Researcher: The target is a bacterial protein containing a transposase IS200-like domain, and the binder is a nanobody.

Target sequence: MRKTRILQQGATYHVVAKSNRGEFILNSDEMKEMFLCILERAKKKFNFKLKHYCIMSNHIHLLIEPAPGTSLSKLMQWILSVFAIHFNKMFGLIGHVWYDRFKSKIIRSFQQLINTLQYISDNPVKAGICKESRNYAYSGLYEFKRKRYRLLNPEIYFLWLNLII

Starting nanobody: QVQLVESGGGLVQAGGSLRLSCTASGRTFSSYAMAWFRQAPGKERDRVSAISPDGDNTWYHDSVKGRFTISRDNAKNTVYLQMNSLKPEDTAVYYCAANEDDIDDSEDFYYYWGQGTQVTVSS

A model of the two together, with the target as the first chain:
């Protein structure tokens, strides 16, 4: 049975943003750390829950629940724009860093939420970067396993991983 | 969770036809949008065709319009791709994919994928 309880407070979205031409704009640990720092700044500027994430070398996945009154579009535009400004300044570049606007999919049920968590977590494994999703440093799962909740709203992990039952 | 299995690939002469099938295991096939993707050697994966959960809306890549037809039979948990007037350029591995919502142009929202079936069109 699908649960809809987490959708009653506001919608949860699977968000994807891709680099222009598939470029590895996030290839280094330094750039991935910068993206995470920008997420931290976003949590101070906007009211939202970050339920999961995975930062790949040429794209990002976020699982986000904006609070009522918080625009997903404005939140994501701010995150992507701040990254693009820093990236271009660091490398002396101009022009578009991201391929297009971010893409988003609304999560309509608890089962869909669980499936999305698994899908996002498995990205580094499918890319051949690691053997197990829990070992990828730039994933919310890695931080959850280490009890580090600076960015995460970790509640769904407890249900997903059967840690509370 | 759903598992997808493609069949019907093979070798065919240019101008010929093939019908691909993709059968889903698991529940709620009728709630999924289905798509066919293809990947030729050394190229990125492209969406070929897609069909809404109820079958009422379809989409085709311009390179296959008029030649390929997507359809589904929700009673049999199966989606089909009828490929006519095949060209050597259609040679690729064809993948079936499912989205728990509606048709989407981004492959990132198709969470379930088959293993693929090879289609080879000889000149």
């Amino acid at each position: 049975m699908r649960k809809t309880r987490i959708l009653q407070q506001g919608a949860t979205y699977h968000v994807v943003a891709k680099s222009n031409r598939g470029e590895f704009i996030l290839n280094s640990d330094e750039m991935k750390e910068m993206f995470l720092c920008i997420l931290e700044r976003a949590k101070k500027k906007f009211n939202f829950k970050l339920k999961h994430y995975c930062i790949m070398s040429n794209h990002i996945h976020l699982l986000i629940e904006p609070a009522p009154g918080t625009s997903l579009s404005k939140l994501m535009q701010w995150i992507l724009s701040v990254f693009a400004i820093h990236f271009n300044k660091m490398f002396g570049l101009i022009g578009h860093v991201w391929y297009d606007r971010f893409k988003s999919k609304i999560i309509r049920s608890f089962q869909q939420l669980i499936n999305t968590l698994q899908y996002i977590s498995d990205n580094p494994v499918k890319a051949g970067i690691c053997k197990e999703s829990r070992n990828y440093a730039y994933s919310g799962l890695y931080e959850f396993k280490r009890k580090r909740y600076r960015l995460l709203n970790p509640e769904i992990y407890f249900l997903w991983l059967n840690l509370i039952i | 969770q759903v598992q997808l299995v493609e069949s019907g690939g093979g070798l065919v002469q240019a101008g010929g036809s093939l019908r691909l099938s993709c059968t889903a295991s698991g529940r709620t096939f009728s709630s999924y949008a289905m798509a066919w993707f293809r990947q030729a050697p050394g190229k990125e994966r492209d969406r070929v065709s897609a069909i809404s959960p109820d079958g009422d809306n379809t989409w085709y890549h311009d390179s296959v319009k008029g030649r390929f037809t997507i359809s589904r039979d929700n009673a049999k948990n199966t989606v089909y791709l009828q490929m006519n007037s095949l060209k050597p350029e259609d040679t690729a591995v064809y993948y079936c994919a499912a989205n728990e919502d509606d048709i989407d142009d981004s492959e990132d929202f198709y969470y379930y994928w088959g293993q693929g079936t090879q289609v080879t069109v000889s000149s």

Where is the site?

Modeller: It spans target strands bearing His14, Val16, Lys18, His59, His61 and Lys103 to Lys105, helical residues including Gln112, Asn115, Thr116 and Tyr119, and nearby loops. Numbering runs sequentially along each chain, without an antibody scheme. All structures and binding outcomes here are computer predictions, not measurements.

Researcher: Each trial alters the incumbent, the best design so far. In the binder's CDR3 loop, Asp108 rests on target Val16, forms a salt bridge with Lys18 and makes a backbone hydrogen bond to Tyr119. What does p.Asp108Ser do?

Modeller: Predicted affinity decreases, so the change is dropped. Serine keeps the contacts with target Val16 and Tyr119 but loses the salt bridge, probably offering too little in its place.

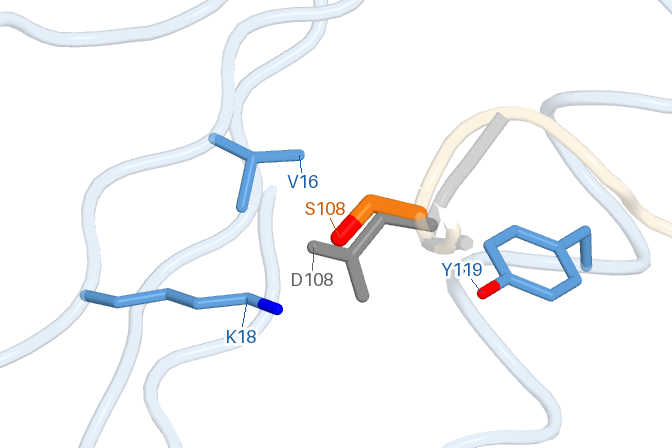
The change p.Asp108Ser by target Val16, Lys18 and Tyr119, with the old side chain gray, the new one orange and target residues blue. Dashes in these pictures mark polar contacts in a single prediction; the text goes by what most predictions agree on, which may be fewer bonds.

Researcher: What about p.Asp108Met with p.Phe109Trp? The binder's Phe109, also in CDR3, lies against target His14, Val16 and Lys103 to Lys105, with a backbone hydrogen bond to Lys105.

Modeller: This is expected to be a much weaker binder, and the incumbent stays. No reliable binding position emerges. Tryptophan may be too bulky for the phenylalanine's place, though methionine could also be responsible.

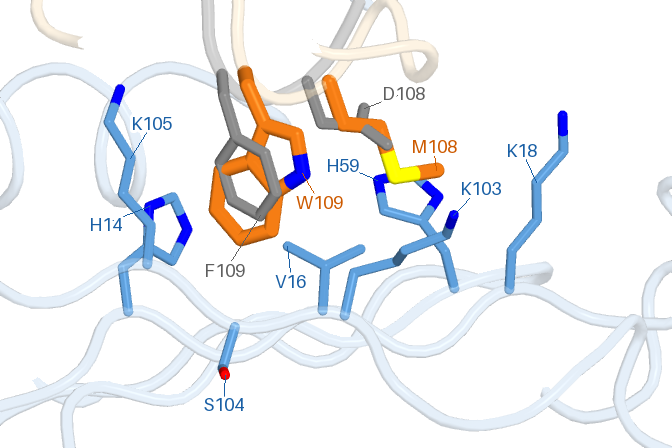
The changes p.Asp108Met and p.Phe109Trp near target His14, Val16, Lys18 and Lys103 to Lys105.

Researcher: Next come p.Ile103Leu and p.Tyr110Trp in CDR3. The binder's Ile103 has no consistent target contact, and its Tyr110 only grazes target Tyr119.

Modeller: Predicted binding is far weaker, and neither change is kept. The complex becomes uncertain, which such sparse contacts do not explain. One or both original residues may support the loop's shape.

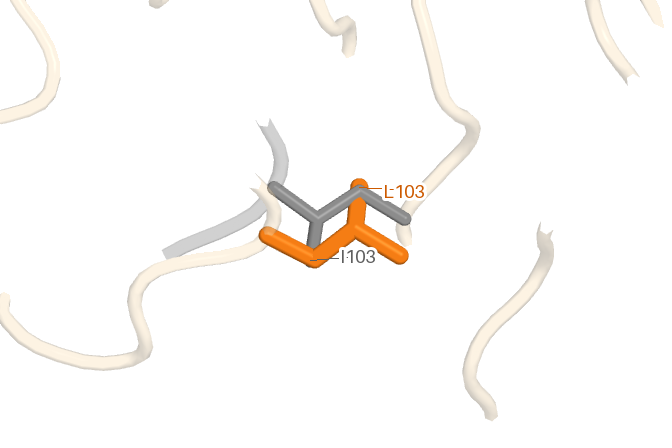
The change p.Ile103Leu, overlaid on the incumbent's pose, with no target residue near enough to draw.

Researcher: The binder's Tyr111, in CDR3, hydrogen-bonds to target His14 and Thr116 and packs against both, as well as Asn115 and Tyr119. How does p.Tyr111Thr fare?

Modeller: It is computed to be strongly unfavorable and is discarded. The nanobody cannot be placed with confidence. Threonine has a hydroxyl, but probably lacks the reach and surface to span the target's strand and helix as tyrosine does.

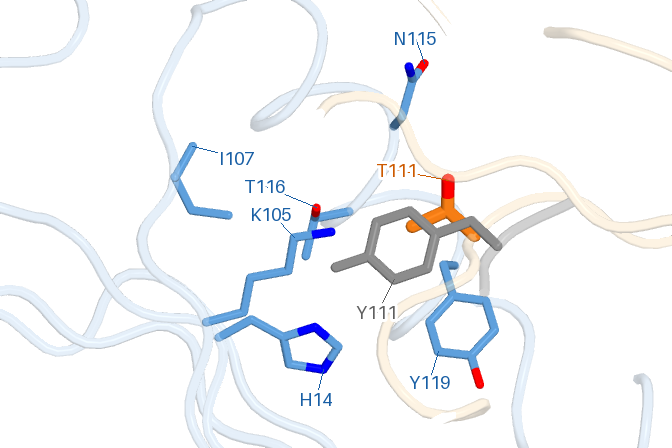
The change p.Tyr111Thr among target His14, Asn115, Thr116 and Tyr119.

Researcher: Binder Glu100, in CDR3, hydrogen-bonds to target Asn115. What happens with p.Glu100Asn?

Modeller: Predicted affinity is about the same, so glutamate stays. The pose shifts, and asparagine hydrogen-bonds to target Asn115, Thr116 and the backbone of Gln112. Binder Ser31 and Tyr32 now reach target Asn115, and binder Asp101 meets target Gln112. However, binder Phe109 loses its backbone hydrogen bond to target Lys105, so gains and losses may cancel.

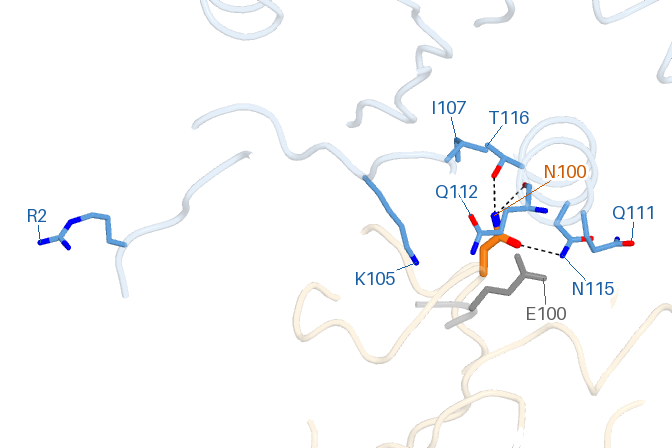
The change p.Glu100Asn near target Gln112, Asn115 and Thr116.

Researcher: Consider p.Tyr32Thr in CDR1 with p.Asp101Tyr in CDR3. The incumbent's Tyr32 makes no lasting target contact, while its Asp101 forms a salt bridge with target Arg108.

Modeller: The pair is predicted to diminish binding and is not carried forward. Binder Thr32 stays clear of the target, and Tyr101 lies against target Arg108 and Gln112. Binder Asp102 takes over the salt bridge and Glu100 gains contacts, but Phe109 loses its backbone hydrogen bond to target Lys105. The rearranged loop may fit less well, though neither change can be singled out.

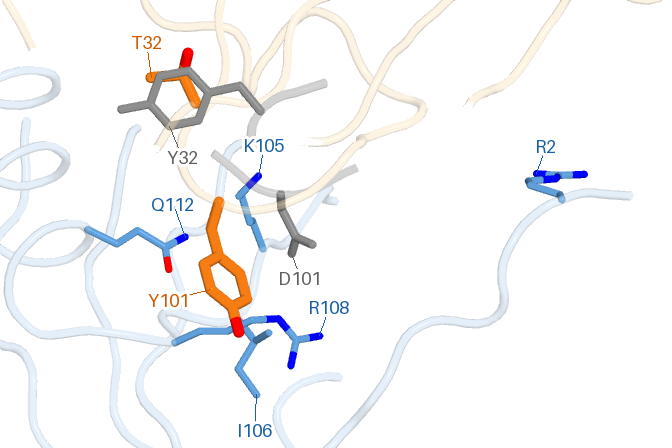
The changes p.Asp101Tyr and p.Tyr32Thr, with target Lys105, Arg108 and Gln112.

Researcher: Back at binder Tyr111, with its hydrogen bonds to target His14 and Thr116, what does p.Tyr111Met give?

Modeller: Predicted binding is weaker, and tyrosine remains. There is no dependable pose to inspect. Methionine offers a long nonpolar surface, but presumably cannot replace a flat ring tipped with a hydroxyl.

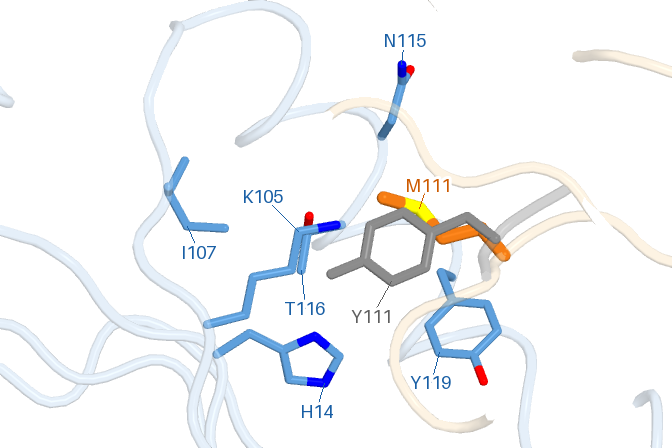
The change p.Tyr111Met beside target His14, Asn115, Thr116 and Tyr119.

Researcher: And p.Tyr111Leu together with p.Asn99Tyr? The binder's Asn99, in CDR3, hydrogen-bonds to target Lys105.

Modeller: Predicted affinity decreases sharply, so both are set aside. The docking is again uncertain. Leucine cannot make the tyrosine's side-chain hydrogen bonds, which may account for the loss, but the larger residue at binder position 99 could contribute.

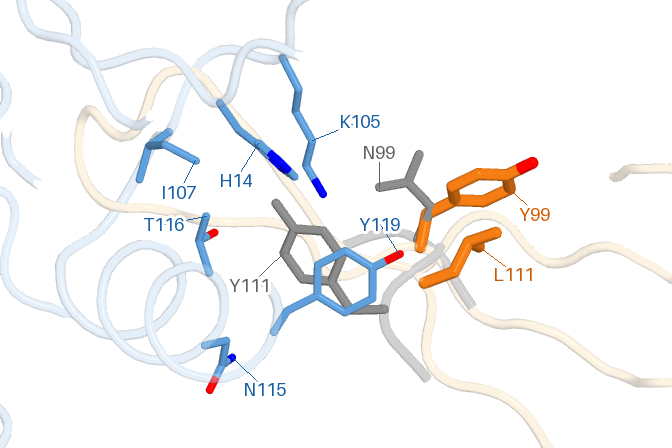
The changes p.Tyr111Leu and p.Asn99Tyr, overlaid on the incumbent's pose, near target His14, Lys105 and Thr116.

Researcher: With p.Tyr111Phe, the binder keeps the ring that lies against target His14, Asn115, Thr116 and Tyr119, and loses only the hydroxyl. What is the result?

Modeller: The variant is expected to be a far weaker binder, and the incumbent stands. No convincing arrangement is found. Since only the hydroxyl differs, its hydrogen bonding to target His14 and Thr116 probably anchors the loop. All the replacements tried here lack a hydroxyl at that reach.

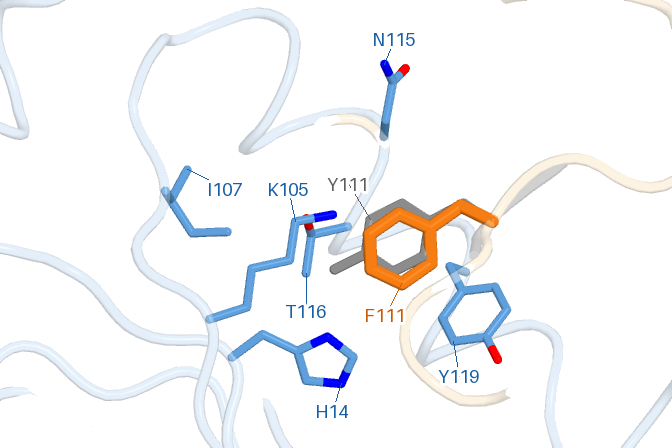
The change p.Tyr111Phe, overlaid on the incumbent's pose, among target His14, Asn115, Thr116 and Tyr119.

Researcher: Now take p.Asp108Leu with p.Tyr112Phe, both in CDR3. Binder Asp108 has its contacts with target Val16, Lys18 and Tyr119, and binder Tyr112 hydrogen-bonds to target Asn115.

Modeller: Predicted affinity increases, and this becomes the incumbent. Leucine gives up the salt bridge but packs against target His59 and His61 as well as Val16, keeping the backbone hydrogen bond to Tyr119. Binder Phe112 rests on target Asn115, and binder Glu100 now touches target Gln112. Leucine may repay the lost charge pair by covering surface that serine could not. Still, neither change is tested alone, and nonpolar methionine at this position fared poorly in combination.

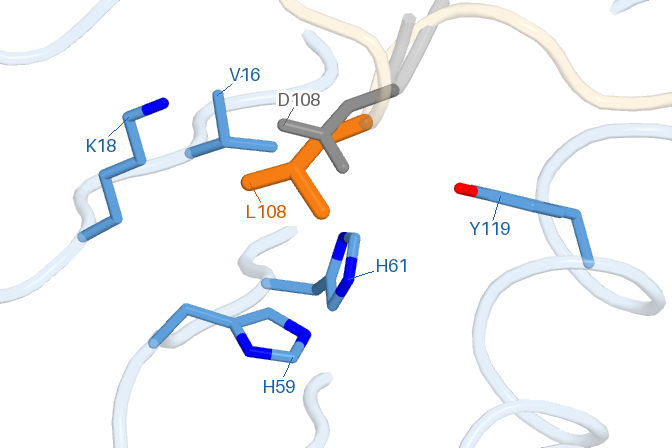
The change p.Asp108Leu with target Val16, Lys18, His59, His61 and Tyr119.

Researcher: In this incumbent's CDR3, Asp105 forms a salt bridge with target Lys103. What about p.Asp105Asn?

Modeller: Predicted binding is essentially unchanged, and aspartate is retained. Asparagine only brushes target Lys103. The salt bridge seems to contribute little, perhaps because water competes for both charges.

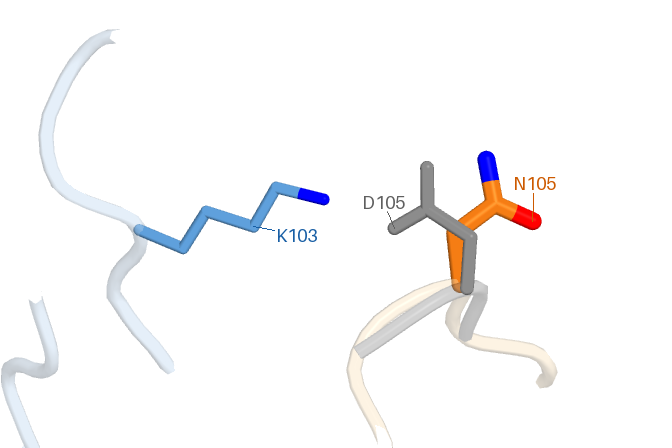
The change p.Asp105Asn beside target Lys103.

Researcher: Another CDR3 pair is p.Glu100Gln and p.Asp104Tyr. Binder Glu100 touches target Gln112 and hydrogen-bonds to Asn115, while binder Asp104 has only a glancing contact with target Lys103.

Modeller: Together they are computed to be roughly neutral, so the incumbent holds. Glutamine hydrogen-bonds to target Asn115, Thr116 and the Gln112 backbone, and tyrosine lies against target Lys105. As with asparagine at binder position 100, added hydrogen bonds bring no clear predicted gain, possibly because they replace bonds to water.

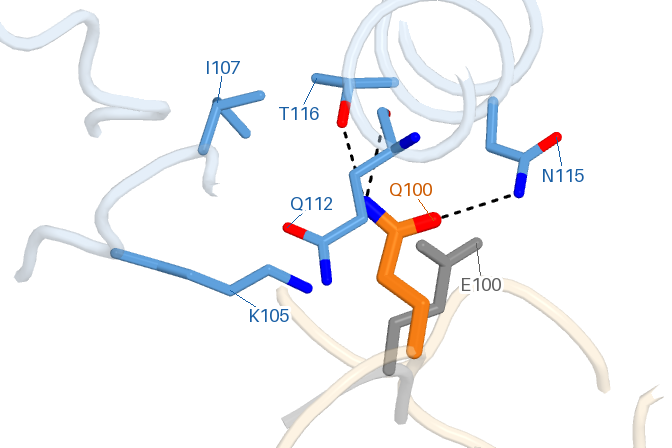
The change p.Glu100Gln near target Gln112, Asn115 and Thr116.

Researcher: What of p.Phe109Ser with p.Tyr110Val? Binder Phe109 sits against target His14, Val16 and Lys103 to Lys105, and binder Tyr110 scarcely reaches target Tyr119.

Modeller: They are predicted to diminish binding greatly, and both are dropped. The model settles on no trustworthy placement. Losing the phenylalanine's broad packing is a plausible cause, but valine may also disturb the loop.

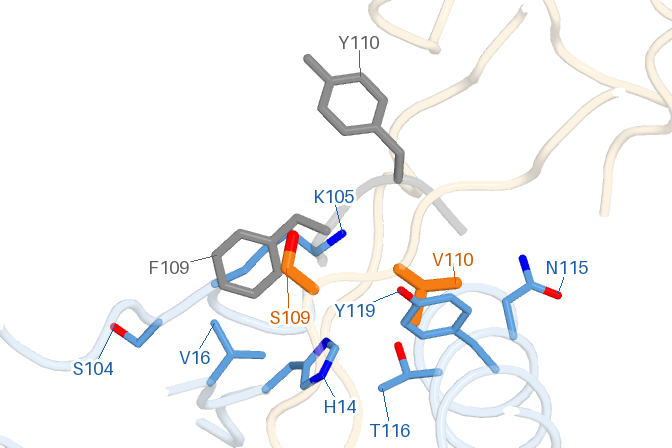
The changes p.Phe109Ser and p.Tyr110Val, overlaid on the incumbent's pose, near target His14, Val16, Lys105 and Tyr119.

Researcher: Binder Asp104 still just skims target Lys103. How does p.Asp104Ser compare?

Modeller: Predicted binding is stronger, making this the new incumbent. Serine has no persistent target contact. Binder Glu100 trades its hydrogen bond to target Asn115 for a backbone one to target Gln112. These contacts do not clearly explain the gain; a small neutral residue may let the loop settle differently.

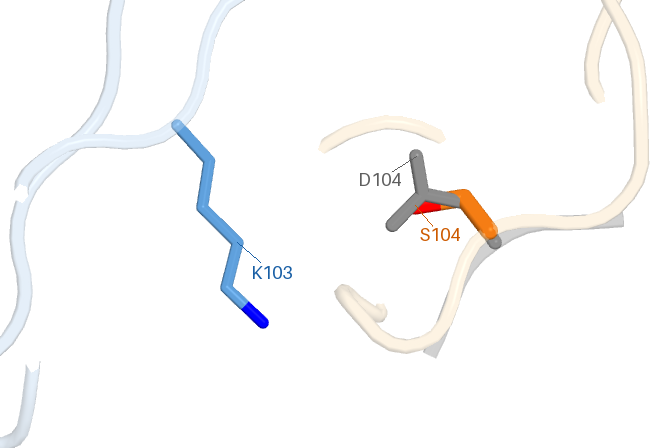
The change p.Asp104Ser near target Lys103.

Researcher: In CDR1, the incumbent's Ser31 has no regular contact with the target. What does p.Ser31Thr do?

Modeller: Predicted affinity hardly moves, and serine stays. Threonine also remains off the target, so its extra methyl group probably has nothing to engage.

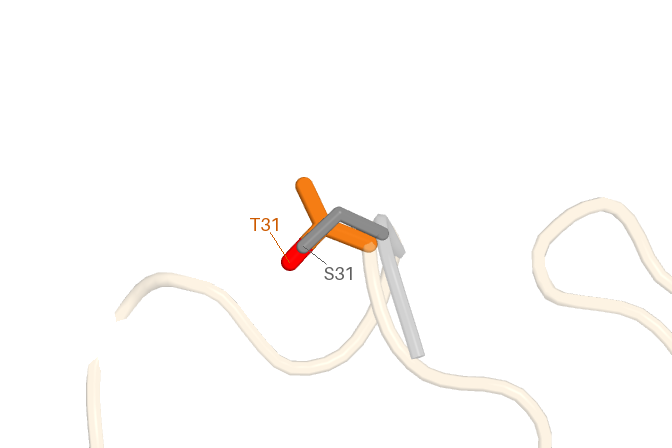
The change p.Ser31Thr, with no target residue close enough to draw.

Researcher: Which design is best overall?

Modeller: The one carrying p.Asp104Ser, p.Asp108Leu and p.Tyr112Phe. It is expected to be a much stronger binder than the starting nanobody, and its interface is modelled with confidence.

Final sequence: QVQLVESGGGLVQAGGSLRLSCTASGRTFSSYAMAWFRQAPGKERDRVSAISPDGDNTWYHDSVKGRFTISRDNAKNTVYLQMNSLKPEDTAVYYCAANEDDISDSELFYYFWGQGTQVTVSS

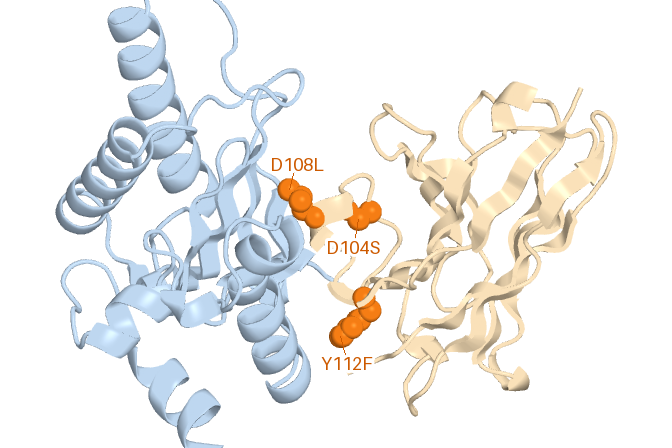
The whole final complex, with the target pale blue, the binder pale orange and side chains that differ from the start as orange spheres.

Researcher: What does this target want from a binder?

Modeller: The predictions favor an interface carried by CDR3. The clearest requirement is tyrosine at binder position 111, packed between the target's strand and helix and hydrogen-bonded to His14 and Thr116. They also favor phenylalanine at binder 109 against the target's strands, although it is only ever changed alongside another residue. Leucine at binder 108, covering target Val16, His59 and His61, is favored together with phenylalanine at binder 112 against target Asn115.

Toward the edge, the predictions prefer serine to aspartate at binder 104, and tolerate neutral amides at binder 100 and 105. They argue against any tested replacement of binder Tyr111, against shrinking binder 108 to serine, and against the paired changes involving binder Phe109 or Tyr110, even though Tyr110 hardly meets the target.